# Binding a strand-and-loop surface of a dUTP diphosphatase

A surface that mixes small nonpolar side chains with exposed carboxylates poses a chemical problem: a binder must cover the hydrocarbon without stripping water from charges it cannot satisfy. The site considered here, on the dUTP diphosphatase of a Clostridiales bacterium, is such a surface, and a 93-residue minibinder meets it with a set of β-strands. All structures and binding effects described here are computed, not measured, and may be mistaken.

The target sequence is: MRKFEVVKNEFLKYGVDPKDLKKPYRATKHAVCYDCFSPIDITIAPESTELVFINFKAYCNSDEGYILASTSGLGKKGIILANGIGIIESDYADNETNDGNIGFLLHNLNKTPYEVKAGDKIGQIFFFKFLTVDDDVESQTIRKGGFGSTDKK

The starting binder is: GVLFTARIIVDGEEYLLTQYDEGFYMASLISDKDTYVIFRVDEDYNVTLITARLGNKGRLYFSKGKLSSDLSEENIEKVARILEEALKVIKAR

Each mutant is compared with the parent sequence, meaning the best design up to that point.

## The acidic edge at target D41 and E115

The first mutant is L3I/R40N. Binder L3, on strand 1, has no lasting contact with the target, while R40, on strand 4, forms a salt bridge with target E115. The predicted effect is strongly positive, and the mutant becomes the parent sequence. I3 remains out of contact and N40 only grazes E115. Elsewhere, binder F24 gains packing on target T43, T51 hydrogen-bonds to the T43 backbone, and L49 meets target D41, although S63 leaves target I40. Removing the long arginine may let the sheet settle differently, but neither replacement is tested alone.

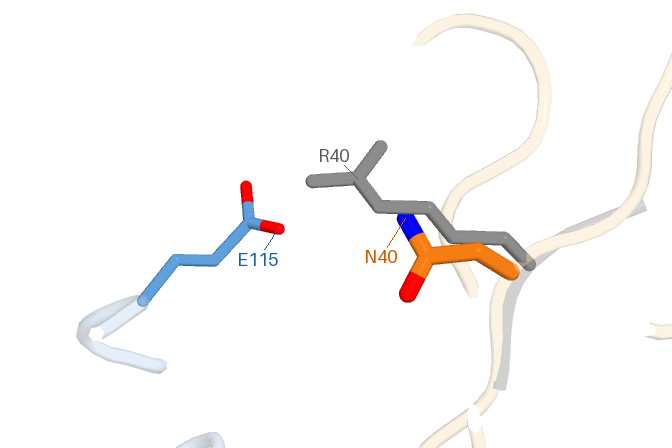
R40N near target E115, with the earlier binder laid onto the new pose and the old side chain gray, the new one orange and target residues blue. These views use one predicted model apiece and draw its polar contacts as dashes; the text counts only contacts that most of the models share.

L49K alters a leucine on binder strand 5 that lies against target D41. Here the predicted effect is positive, and the lysine is carried forward. It keeps the D41 packing and forms a salt bridge with target E115, while binder S63 also comes to rest on D41. A hydrocarbon stem ending in an amine plausibly suits this acidic edge better than leucine, despite the like charge of target K117 nearby.

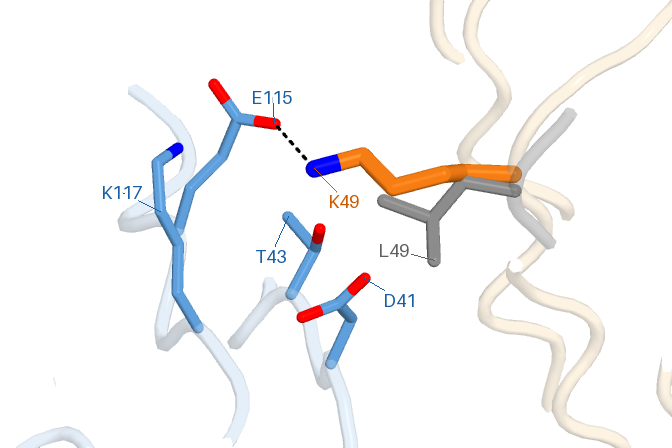
L49K with target D41, T43, E115 and K117.

## The sheet face between target P113 and Y14

Binder F24, on strand 3, spans target T43, P113 and E115, and the next mutant carries F24L. Its predicted effect is negative, so phenylalanine stays. Leucine reaches only P113, and binder K49 loses its packing on target D41, though Y20 picks up target P46. The broad ring probably covers a stretch that a smaller, branched side chain cannot.

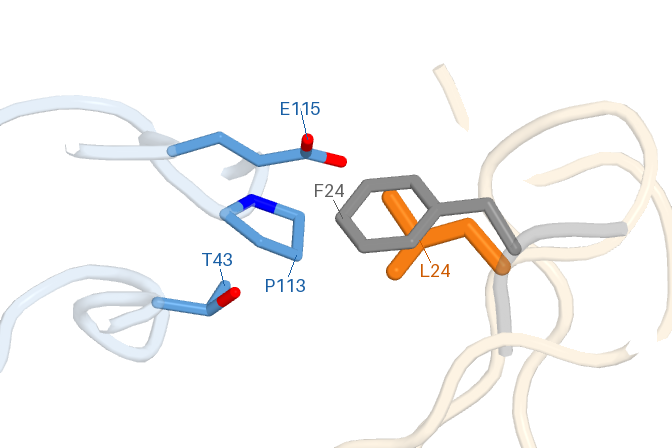
F24L with target T43, P113 and E115.

Y61N replaces a tyrosine on binder strand 6 that rests on target Y14, I40, I42 and E50 and hydrogen-bonds to E50. A large negative effect is predicted. Asparagine offers only a hydrogen bond to the backbone of target D41, and binder F24 and K49 lose their packing on T43 and D41, respectively. Binder Y36 now bonds to E50, but polar contacts seem a poor exchange for a ring covering nonpolar surface.

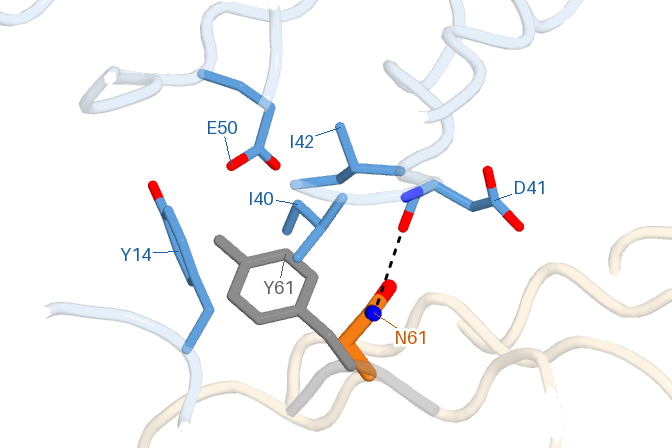
Y61N with target Y14, I40, D41, I42 and E50.

V41A shortens a valine on binder strand 4 that makes no persistent contact with the target. The predicted effect is positive, and alanine joins the parent sequence. It too stays clear of the target, so the contacts do not explain the gain; a small adjustment within the binder is one possibility.

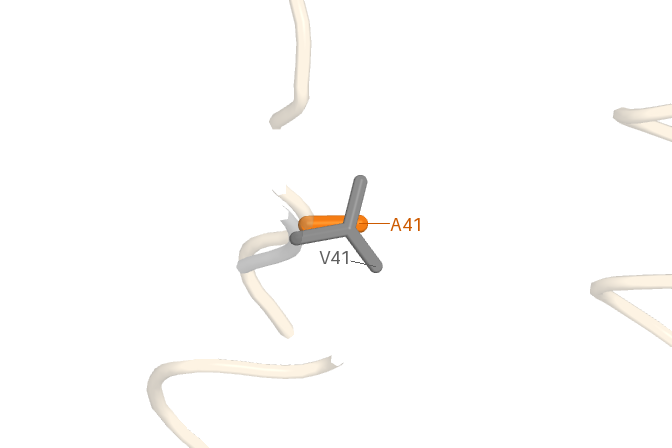
V41A, with no target residue close enough to be drawn.

On binder strand 6, R59 forms a salt bridge with target E50. With R59Y the predicted effect is neutral, and the parent sequence keeps its arginine. Tyrosine merely brushes E50, which suggests that this ion pair contributes little, as is common where water competes for both charges.

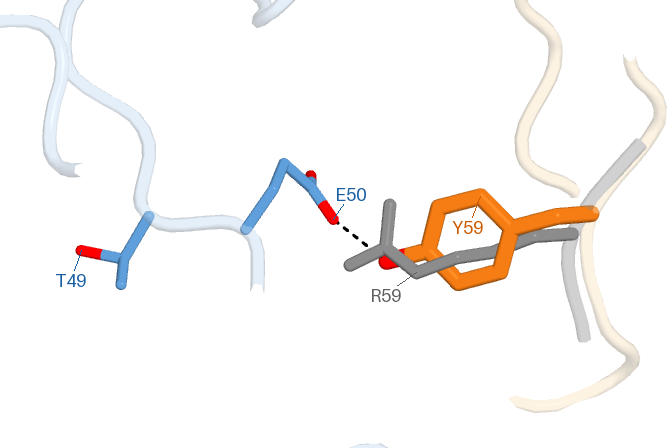
R59Y with target T49 and E50.

M26V concerns a methionine on binder strand 3 that lies on target P46. The replacement has a strongly negative predicted effect. Valine loses P46 and makes only glancing contact with target P113, while binder Y20 takes up P46 and Y36 bonds to target E50. Methionine's length and flexibility are probably what allow this position to reach the proline.

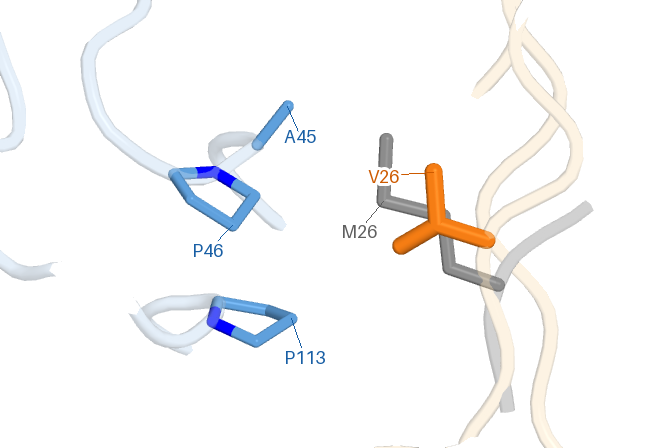
M26V with target A45, P46 and P113.

## Around the target segment I40 to A45

The mutant K49R/Y61R changes two binder residues: the lysine that touches target D41 and pairs with E115, and the tyrosine that covers target Y14, I40 and I42 and bonds to E50. Together they have a large negative predicted effect. R49 keeps the lysine's contacts and adds hydrogen bonds to the backbone of target I42 and V116. R61 still touches I40 and I42 but gives up Y14 and E50, and binder S68 also loses Y14. The missing ring is the likelier cause, given Y61N, although the arginine at 49 cannot be judged separately.

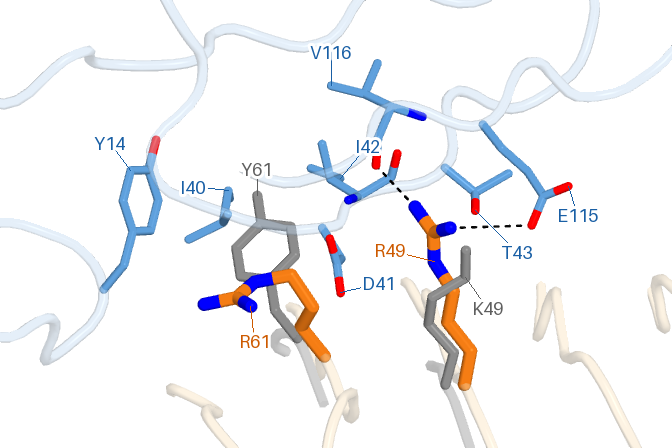
K49R/Y61R with target Y14, I40, D41, I42, E115 and V116.

I38Y enlarges an isoleucine on binder strand 4 that sits against target T43 and A45. The predicted effect is negative by a wide margin. Tyrosine keeps T43 but trades A45 for target P113. Binder F24 loses both T43 and P113, and Y20 shifts from target T112 to P46. The new ring appears to crowd its neighbours out of their places.

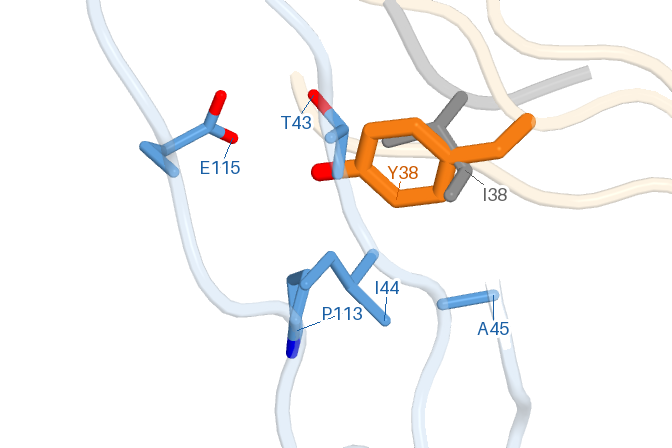
I38Y with target T43, A45 and P113.

In T51F/Y61H, the tyrosine over target Y14, I40 and I42 changes along with T51, on binder strand 5, which touches target T43 and hydrogen-bonds to its backbone. The predicted effect is strongly negative. The model cannot place this mutant reliably, so its contacts are unknown. Phenylalanine lacks the threonine hydroxyl and histidine is smaller and more polar than tyrosine; either could be responsible.

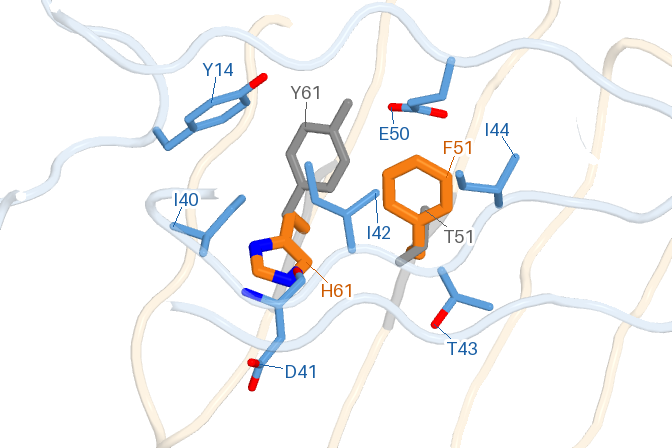
T51F/Y61H laid onto the parent sequence's pose, with target Y14, I40, I42, T43 and E50.

I38A/R59P removes the binder isoleucine on target T43 and A45 and the arginine paired with target E50. For this pair the predicted effect is negative. A38 retains only T43, and P59 has no stable contact. Binder M26 spreads onto target A45 and P113, but the salt bridges from binder K49 to target E115 and from binder K64 to target D41 disappear. Since R59Y is tolerated, lost packing at 38 or distortion of the strand by proline is a likelier explanation than the missing charge at 59.

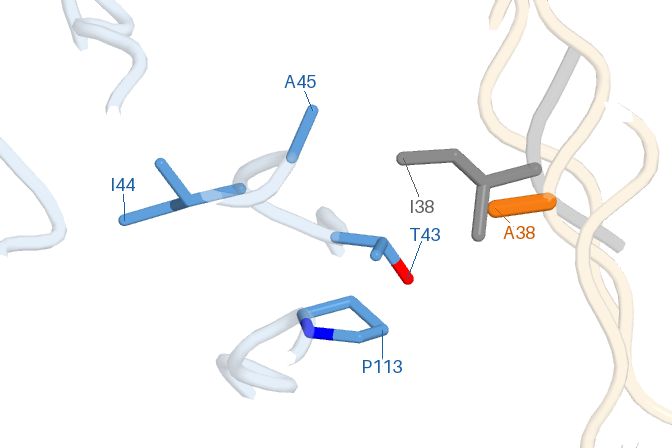
I38A with target T43, A45 and P113.

## The Y14 loop and the T43 strand of the target

Binder S68, on strand 7, touches target Y14 and hydrogen-bonds to its backbone. The predicted effect of S68Y is negligible, and serine is retained. Tyrosine lies against target K13 and Y14 without the hydrogen bond, and binder Y61 adds packing on target E50. Extra surface contact may roughly offset the lost bond.

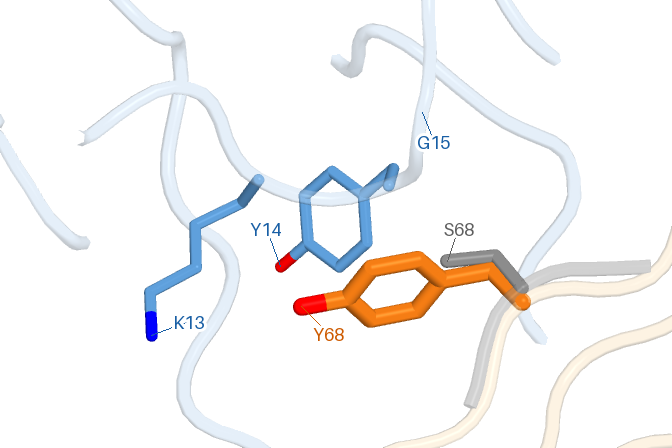
S68Y with target K13, Y14 and G15.

F24W/T51V alters two binder residues that share target T43: the phenylalanine that also covers P113 and E115, and the threonine bonded to the backbone. Prediction gives a large negative effect. No dependable binding arrangement emerges. Tryptophan may be too bulky, and valine, though shaped like threonine, cannot make the side-chain hydrogen bond, but the two replacements cannot be disentangled.

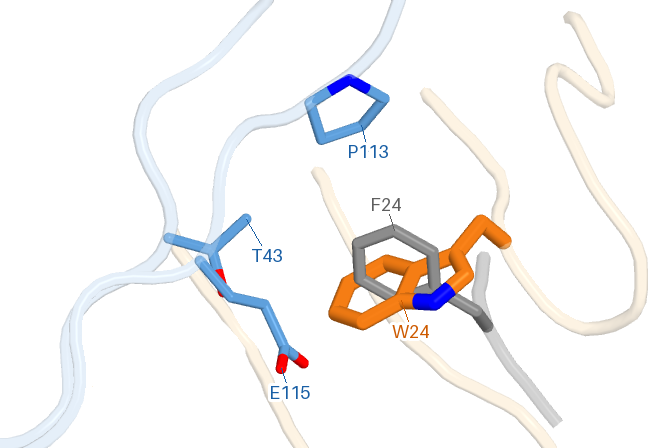
F24W with target T43, P113 and E115.

K49N/Y61S puts short polar side chains in place of the binder lysine at target D41 and E115 and the tyrosine at target Y14, I40, I42 and E50. The predicted effect is strongly negative. N49 scarcely reaches D41, S61 has no lasting partner, and binder S68 loses its bond to the Y14 backbone. Both side chains are probably too short to do the work of the originals.

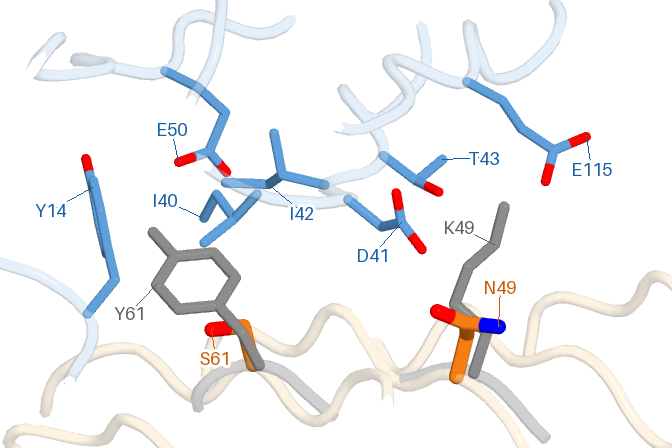
K49N/Y61S with target Y14, I40, D41, I42, E50 and E115.

F24L/I30L combines replacement of the binder ring over target T43, P113 and E115 with a change at I30, a binder loop residue with no regular target contact. A large negative effect is predicted. L24 touches only E115, L30 remains out of contact, and binder S68 loses its bond to target Y14. Reduced coverage agrees with the earlier F24L mutant, but the steeper decline cannot be assigned to I30L, because the parent sequence has since acquired V41A.

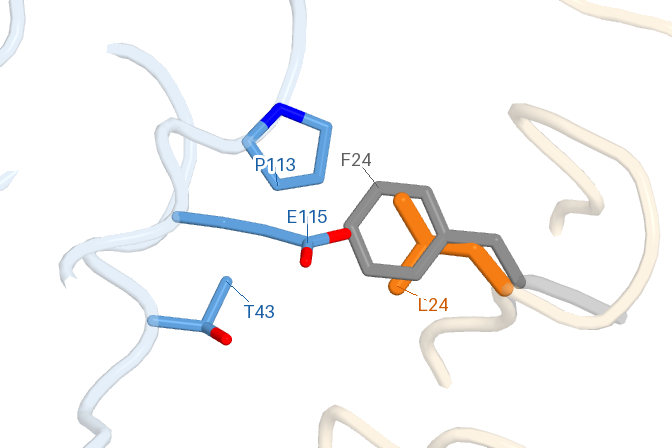
F24L with target T43, P113 and E115.

## What the site asks of a binder

The best design carries L3I/R40N/V41A/L49K. It is predicted to be far better than the start, and its interface is modelled with confidence.

Its sequence is: GVIFTARIIVDGEEYLLTQYDEGFYMASLISDKDTYVIFNADEDYNVTKITARLGNKGRLYFSKGKLSSDLSEENIEKVARILEEALKVIKAR

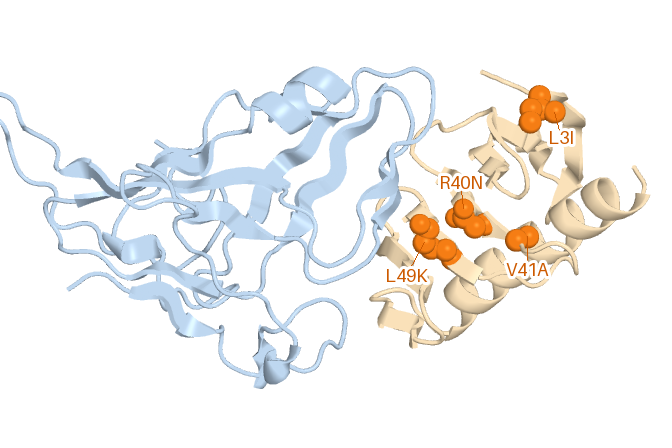
The final complex, with the target pale blue, the binder pale orange and side chains that differ from the start as orange spheres.

The predictions favor closely fitted packing at four binder positions: tyrosine at 61 over target Y14, I40 and I42, with a hydrogen bond to E50; phenylalanine at 24 across T43, P113 and E115; long, flexible methionine at 26 on P46; and medium-sized isoleucine at 38 on T43 and A45. Binder Y20 and Y36 complete this face but are never varied.

Among the polar contacts, the predictions favor lysine at binder 49, beside target D41 and E115. They also support asparagine at 40 and threonine at 51, though both are tested only alongside other replacements. Alanine is preferred at binder 41 for reasons the contacts do not reveal, while positions 59 and 68 each tolerate tyrosine without benefit.

The changes to avoid, on these predictions, are removing the tyrosine at 61, shortening the side chains at 24 or 26, and forcing a ring into 38. In these mutants, new hydrogen bonds do not make up for disrupted nonpolar packing.